# Fitting a nanobody to a ParA family protein

How can a binder grip a surface that mixes charge with small hydrophobic patches? This site on a ParA family protein from Flammeovirgaceae sets a glutamate-rich helix beside loops bearing acidic, basic and nonpolar side chains.

Target sequence: MKVLSIATRKGGVGKSTMTIYCASMLFHISFKKGLKIALVDFDDQKSIANQREKELKKKSVIESLAEIYPNDYKERLSSLYPIYSFTYPEYLKKRKELEKNFSYVFLDFPGRVEKEQLDVLKTIDKVATPIVADELDIESGMSYMKMCNDLKIETGWFLNKERNTNFTRMIKARAHDSYFLKVNKNIQKIQNSSGELLSIAERPETYRSHRSTIVPFDDKEKNISSLLKFLIN

Starting nanobody: QVQLQESGGGLVQAGGSLRLSCKASGITIDDVHMTWYRQAPGKERELVALIRPNGITATVDSVKGRFTISRDNVQNTVYLEMNNLKPEDTAVYYCNARDFSRGAAYWGQGTQVTVSS

In silico complex, binder last:
């Protein structure tokens, strides 16, 4: 079993959205292969599980899935990847059971790091850290990636909610290990399909208008594919 | 303002043929998923045939070999060629355009197809 997370110290960076897109994509592309996937949501408001419950009642969601998979959407609906709402102690208790049942488990953390989270982090095989590029977010992201690297977690980073600022242009121009970023050589830049630093633009269609736990994201730019490829390799 | 206008419905005897048209404005049909649905009285709306932006088509098993979806990107029009029509094909046929990038869907008003025995 591989335990994967899109994670950082800071909230509002698009972690849950990217986690949902990656888990949904992996479920659908691997459906014929029978790979078993779970998403664990540590948010105490159960927002992802509640979203799934509402989506299953929406005709437009069911029709959208049928338009993508007209021959087997019913089977996909009946066998959707589970979304668990666990506390950190509950996850740690269930870990052996998860290992028996799933090939990949995605962990979605709340917007801040807590002491109990550290024991859960030690179970993670790979982390992708989203950076919403300003100086404070870079410092927070670097601190998080260093912690993950010290825990022996394979770690990569990418630009998320990118707005083409002077700061993000500078980061893209220097998308290598550098003193300015203070990034360890064992921390990878996540690459897009062209081999450049993965940068996901801040767009309504990505973050607000069509996030679904059921319907896969329309990945025309191959951004989610690139992020997922880093996570599962 | 996206608009979809279906035409070509009507009354036809069993074994006959019809060609439905869906003329789109305000959207480019090869940028989105174009789908024909149908709804018989007292039944839920069901998918019949689709054409993807890349031109790949699919039809449901109940109409496979009898119905063909196609498009003319110059006229911005999607077609449903219906052959060997059966009484169970009687329904209102709806054209749908779905933009998965924007999370938006657009529907036509529908065209009635009636197949008499």
């Amino acid at each position: 079993m591989k335990v994967l997370s899109i994670a950082t110290r800071k909230g509002g960076v698009g972690k849950s959205t990217m986690t949902i897109y990656c888990a949904s994509m992996l479920f659908h592309i691997s459906f014929k292969k029978g790979l078993k996937i779970a998403l664990v949501d540590f948010d105490d408001q159960k927002s992802i599980a509640n979203q799934r419950e509402k989506e299953l009642k929406k005709k437009s969601v069911i029709e959208s899935l049928a338009e993508i998979y007209p021959n087997d959407y019913k089977e996909r609906l009946s066998s959707l990847y589970p979304i668990y709402s666990f506390t950190y102690p509950e996850y740690l208790k269930k870990r052996k059971e998860l290992e028996k049942n799933f090939s990949y488990v995605f962990l979605d953390f709340p917007g801040r790091v807590e002491k109990e989270q550290l024991d859960v982090l030690k179970t993670i095989d790979k982390v992708a850290t989203p950076i919403v590029a300003d100086e404070l977010d870079i410092e927070s992201g670097m601190s998080y990636m260093k912690m993950c690297n010290d825990l022996k977690i394979e770690t990569g980073w990418f630009l998320n909610k990118e707005r083409n600022t002077n700061f993000t242009r500078m980061i893209k121009a220097r998308a290598h290990d550098s003193y300015f970023l203070k990034v360890n050589k064992n921390i990878q830049k996540i690459q897009n399909s062209s081999g450049e630093l993965l940068s996901i633009a801040e767009r309504p269609e990505t973050y607000r208008s069509h996030r679904s736990t059921i319907v896969p994201f329309d990945d025309k730019e191959k951004n989610i594919s690139s992020l997922l490829k880093f996570l599962i390799n | 303002q996206v608009q979809l206008q279906e035409s070509g419905g009507g009354l036809v005897q069993a074994g006959g043929s019809l060609r439905l048209s869906c003329k789109a404005s305000g959207i480019t049909i090869d940028d989105v998923h174009m789908t024909w649905y149908r709804q018989a009285p007292g039944k839920e709306r069901e998918l019949v045939a689709l054409i993807r932006p890349n031109g790949i088509t699919a039809t449901v098993d109940s109409v496979k070999g009898r119905f063909t979806i196609s498009r003319d990107n110059v006229q911005n029009t999607v077609y449903l060629e219906m052959n060997n029509l059966k009484p169970e094909d009687t329904a209102v046929y709806y054209c749908n355009a779905r933009d998965f990038s924007r999370g938006a869907a657009y529907w036509g008003q529908g065209t009635q197809v009636t197949v008499s025995s």

All structures and effects described here come from computation, not experiment. Residues are numbered sequentially along each chain, without an antibody numbering scheme. Each variant alters the working design, the best nanobody so far, and is compared with it.

## Thr35Ser + Arg98Lys

Is the Thr35Ser + Arg98Lys variant a weaker or stronger partner for the target? Much weaker, the prediction suggests, so it is set aside.

In the starting nanobody, CDR1's Thr35 rests against target Glu67, while CDR3's Arg98 forms salt bridges with target Glu63 and Glu67 and hydrogen-bonds to Ser64. The variant has no reliable placement. Lysine keeps the charge but may bridge the glutamates less well than arginine's broad guanidinium group, though the methyl lost from Thr35 could also matter.

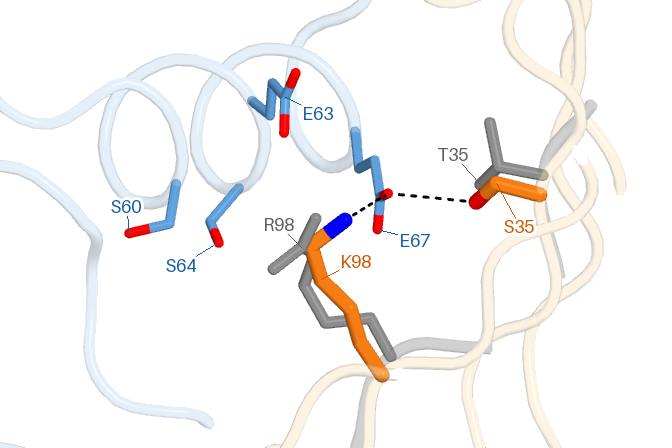
Arg98Lys and Thr35Ser near target Glu63, Ser64 and Glu67, with old side chains gray, new ones orange and target residues blue. These views use one predicted model apiece and draw its polar contacts as dashes; the text goes by what most predictions agree on, which may be fewer bonds.

## Asp31Phe + Phe100Leu

Is binding preserved in the Asp31Phe + Phe100Leu variant? No, it is predicted to fall sharply.

Asp31 in CDR1 has no lasting contact, whereas Phe100 in CDR3 lies against target Ser64, Ile68, Val215 and Asp218. The variant cannot be docked convincingly. Leucine may fit that patch poorly, or the new phenylalanine may disturb CDR1.

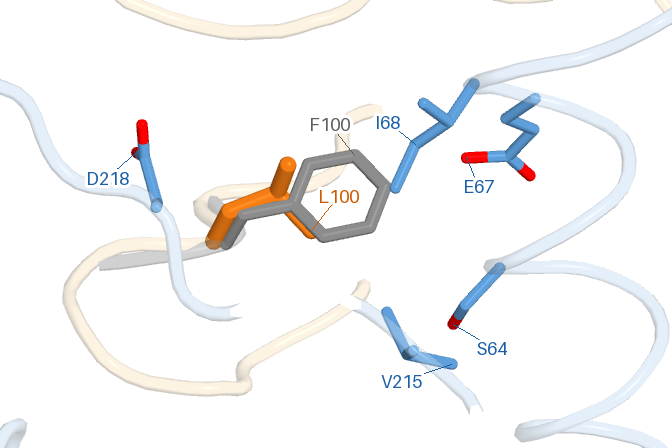
Phe100Leu overlaid on the earlier pose, near target Ser64, Ile68, Val215 and Asp218.

## Arg102Gln + Gly103His

Is Arg102Gln + Gly103His favourable or unfavourable for binding? Neither; it looks neutral in the model, and the working design stands.

Both CDR3 residues originally only graze the target, around Glu205 and His210. Gln102 remains peripheral, while His103 packs against both target residues and hydrogen-bonds to the Glu205 backbone. These added contacts bring no evident net gain.

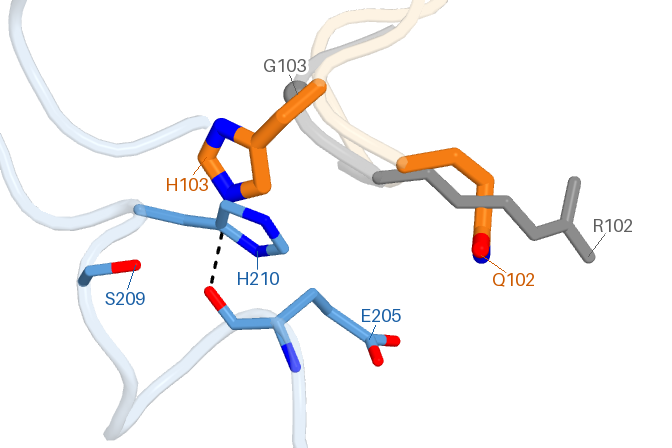
Arg102Gln and Gly103His beside target Glu205, Ser209 and His210.

## Ser101Thr + Gly103Leu

Does Ser101Thr + Gly103Leu make a weaker or stronger partner? A far weaker one is predicted.

In CDR3, Ser101 brushes target Glu205, His210, Asp218 and Lys220, and Gly103 brushes His210. No dependable complex emerges for the variant. Since histidine was tolerated at 103, bulk alone is an unlikely cause; leucine may suit these polar surroundings badly, or branched threonine may distort the loop.

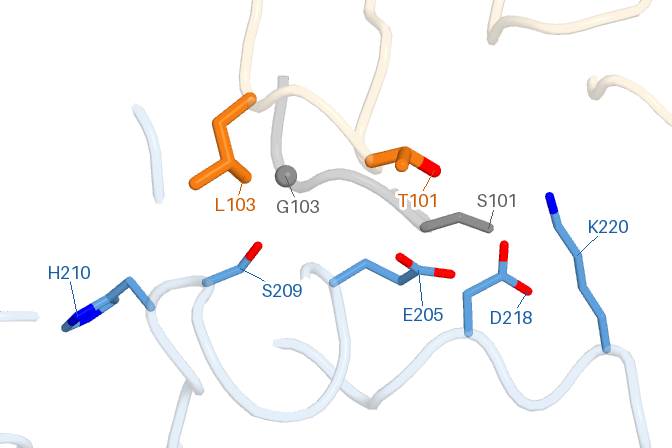
Ser101Thr and Gly103Leu near target Glu205, His210, Asp218 and Lys220.

## Ser101Tyr

Is binding preserved in the Ser101Tyr variant? Preserved and improved, by prediction, and this becomes the working design.

Where serine hardly reaches the target, tyrosine hydrogen-bonds to its Arg203 and packs against Glu205, Phe217, Asp218 and Lys220. A ring with a polar tip plausibly fills the space while satisfying charged neighbours. The binder's Ala58, Phe100 and Arg102 also gain packing, against target Pro70, Glu67 and Glu205 respectively.

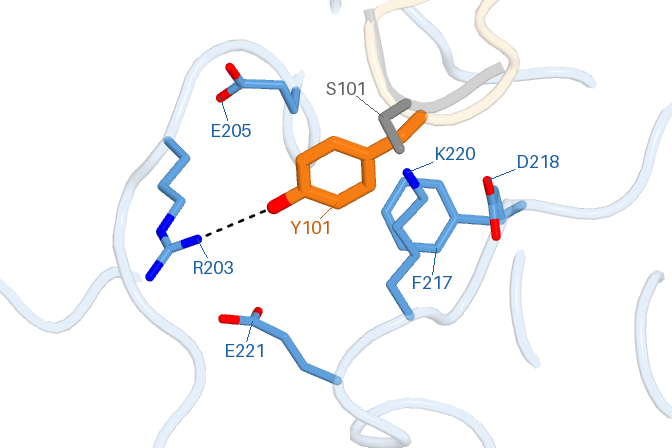
Ser101Tyr among target Arg203, Glu205, Phe217, Asp218 and Lys220.

## Arg52Leu

Is Arg52Leu favourable or unfavourable for binding? Strongly unfavourable in the calculation, so arginine stays.

Arg52 in CDR2 hydrogen-bonds to the backbone of target Ile68, at the end of the helix. With leucine, the nanobody finds no credible position. The shorter, uncharged side chain probably cannot replace arginine's reach and polarity.

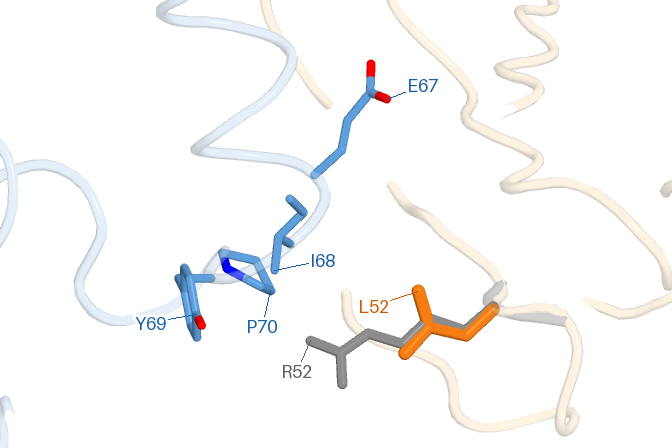
Arg52Leu overlaid on the earlier pose, near target Glu67, Ile68, Tyr69 and Pro70.

## Leu50Gly + Tyr101His

Is the Leu50Gly + Tyr101His variant a weaker or stronger partner? Much stronger, it appears from the model, and both substitutions enter the working design.

Leu50 in CDR2 packed against target Glu67 and Pro70; glycine makes no steady contact. His101 gives up tyrosine's bond to target Arg203, packs against Glu205 and His210, and forms a backbone hydrogen bond with His210.

The whole nanobody shifts. Its Asp30 and Asp31 form salt bridges with target Lys220, and Asp30 adds a backbone hydrogen bond there. Binder Tyr37 and Arg45 lose contact with target Glu63, and Arg52 loses its bond to Ile68. Removing leucine may allow this new seating, but neither substitution is tested alone.

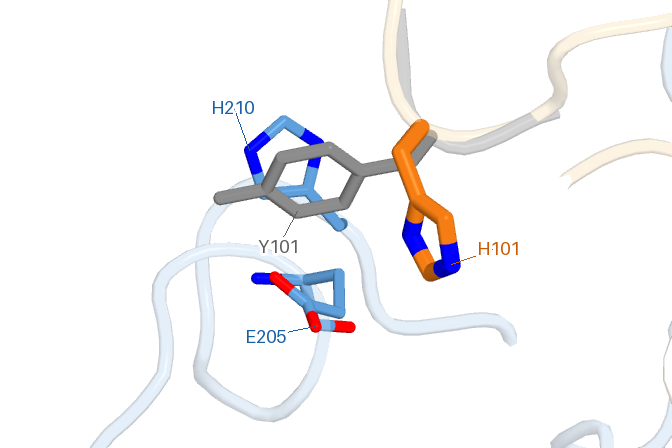
Tyr101His beside target Glu205 and His210, with the old binder overlaid on the new pose.

## Ala58Ile

Is binding preserved in the Ala58Ile variant? No, the computed binding is greatly reduced.

Ala58 in CDR2 sits against target Pro70, and isoleucine touches Glu67 as well. The earlier contacts of binder Tyr37, Arg45 and Arg52 return, while Asp30 and Asp31 release target Lys220. The extra bulk seems to push the nanobody back toward its former seating.

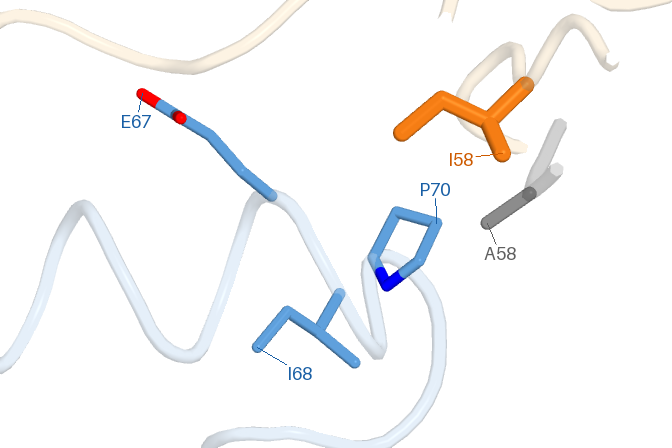
Ala58Ile beside target Glu67, Ile68 and Pro70.

## His101Phe

Is His101Phe favourable or unfavourable for binding? It is predicted to be very unfavourable.

His101 lies against target Glu205 and His210; with phenylalanine, no trustworthy pose is found. Tyrosine and histidine both feature in improved variants, so this charged region may want a ring with polar atoms. The backbone hydrogen bond does not explain the preference, since phenylalanine could in principle make it too.

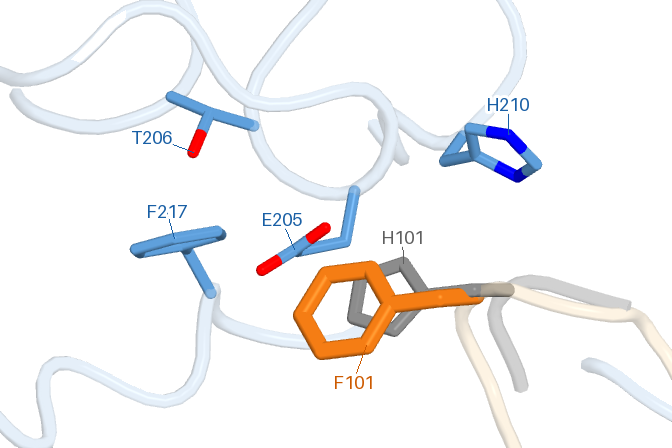
His101Phe overlaid on the earlier pose, near target Glu205, Thr206, His210 and Phe217.

## Arg52Ala

Does Arg52Ala make a weaker or stronger partner? Far weaker, according to the prediction.

In the shifted pose, binder Arg52 simply packs against target Ile68, yet alanine leaves the complex without a convincing arrangement. As leucine also fared badly, arginine's length or charge, near an acidic surface, may matter more than its earlier hydrogen bond.

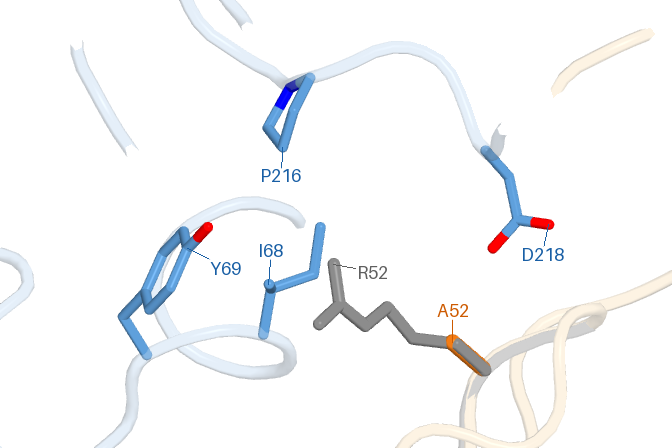
Arg52Ala overlaid on the earlier pose, near target Ile68, Tyr69, Pro216 and Asp218.

## Pro53Ser

Is binding preserved in the Pro53Ser variant? Yes, predicted binding is essentially preserved, and the working design keeps proline.

Pro53 in CDR2 packs against target Asp218. Serine instead hydrogen-bonds to it through backbone and side chain, and binder Asn54 adds a bond. Meanwhile, binder His101 stops packing against target His210, so gains and losses may cancel.

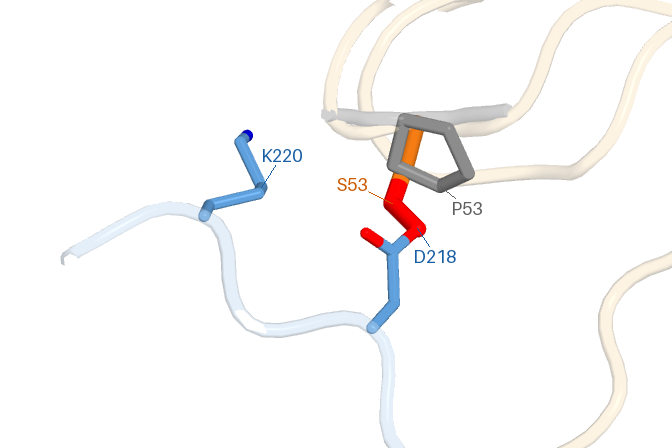
Pro53Ser beside target Asp218 and Lys220.

## Arg98Ala + Arg102Tyr

Is Arg98Ala + Arg102Tyr favourable or unfavourable for binding? Markedly unfavourable, as modelled.

Binder Arg98 still pairs with target Glu63 and Glu67, whereas Arg102 only skims His210. The variant has no well-defined binding position. Losing the salt bridges is the likelier cause, since position 102 accepted glutamine earlier, but tyrosine's share is not isolated.

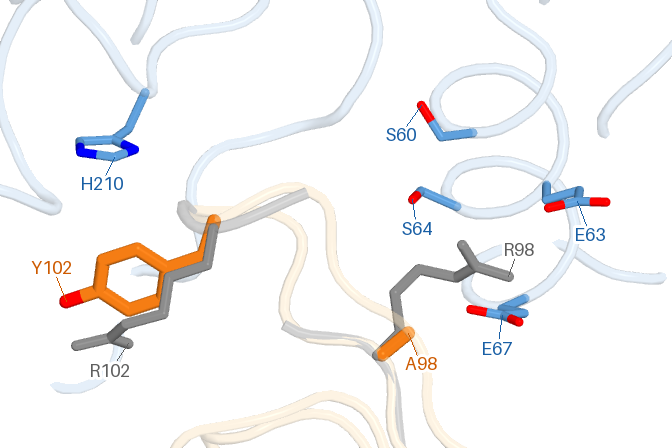
Arg98Ala and Arg102Tyr overlaid on the earlier pose, near target Glu63, Ser64, Glu67 and His210.

## Asp30Trp

Is the Asp30Trp variant a weaker or stronger partner? Weaker, the model indicates, so aspartate stays.

Asp30 in CDR1 holds target Lys220 by a salt bridge and a backbone hydrogen bond. Tryptophan scarcely reaches that lysine, and binder His101 loses its packing against target His210. A bulky neutral ring apparently cannot stand in for the compact acid.

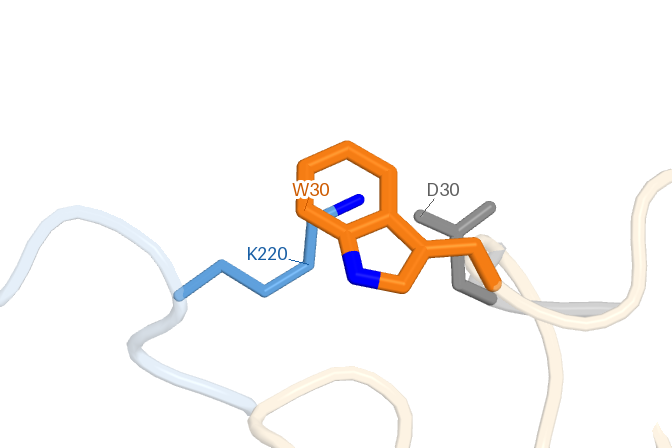
Asp30Trp beside target Lys220.

## Asp30Glu + Thr35Asp

Is binding preserved in the Asp30Glu + Thr35Asp variant? No, a large drop is predicted.

Binder Asp30 pairs with target Lys220, and Thr35 now lies only loosely against target Glu67. The variant cannot be placed with confidence. Glutamate keeps the charge but may be too long, while aspartate at 35 may repel Glu67. Either could be responsible.

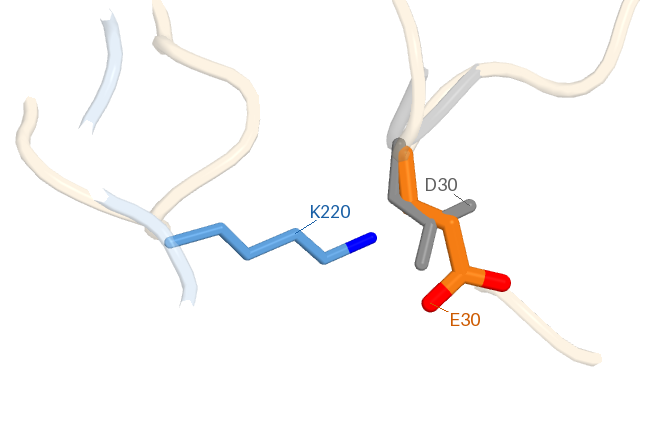
Asp30Glu overlaid on the earlier pose, near target Lys220.

## Pro53Ile + Phe100Ser

Is Pro53Ile + Phe100Ser favourable or unfavourable for binding? Neither; it is computed to be about neutral and is not carried forward.

Ile53 extends proline's packing from target Asp218 to Asp219 and Lys220, and makes a backbone hydrogen bond with Asp218. Ser100 gives up phenylalanine's packing against target Val61, Ser64, Ser212 and Val215 for a backbone bond with His210. Binder Arg52 and Asn54 gain contacts with target Asp218, while Asp30 loses its backbone bond to Lys220 and His101 its packing on His210. Phe100 is thus replaceable here, perhaps because CDR2 compensates.

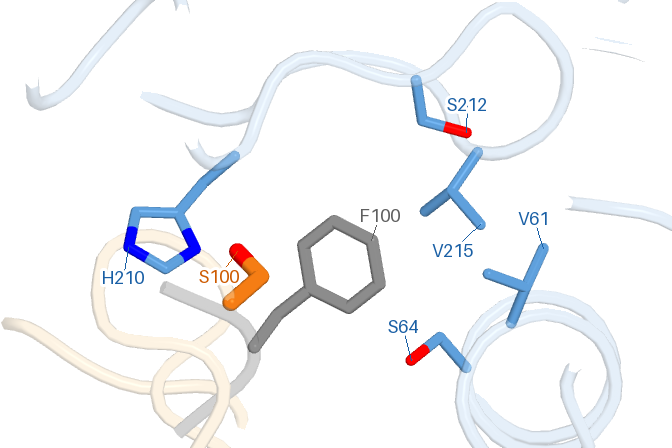
Phe100Ser near target Val61, Ser64, His210, Ser212 and Val215.

## What the target wants

The best design carries Leu50Gly + Ser101His and is predicted to bind far better than the starting nanobody.

Final sequence: QVQLQESGGGLVQAGGSLRLSCKASGITIDDVHMTWYRQAPGKERELVAGIRPNGITATVDSVKGRFTISRDNVQNTVYLEMNNLKPEDTAVYYCNARDFHRGAAYWGQGTQVTVSS

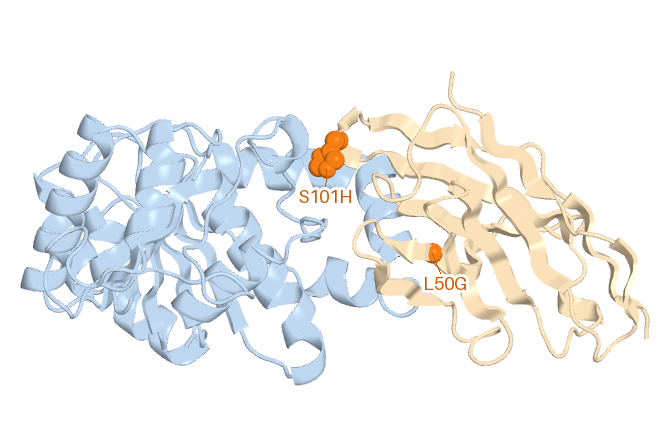
The final complex, with the target pale blue, the binder pale orange and side chains that differ from the start as orange spheres.

The predictions favour complementary charges across the site: binder Arg98 against target Glu63 and Glu67, and binder Asp30 and Asp31 against target Lys220. They also favour the long, basic Arg52 beside target Ile68, and a polar ring at 101 near target Glu205 and His210, with histidine best when paired with Gly50. A small residue suits binder position 58, against target Pro70.

Binder Tyr37 and Leu47 support the helix contact, Asp61 bonds to target Asn71, and Phe100 covers target Val61 and Val215. Positions 53, 100, 102 and 103 tolerate some changes without predicted gain.

The predictions argue against short nonpolar residues at 52, bulk at 58, phenylalanine at 101 and tryptophan at 30. Less certainly, because the evidence comes from paired substitutions, they discourage replacing Arg98 or placing an acid at 35. Extra contacts should be weighed against how the whole nanobody sits.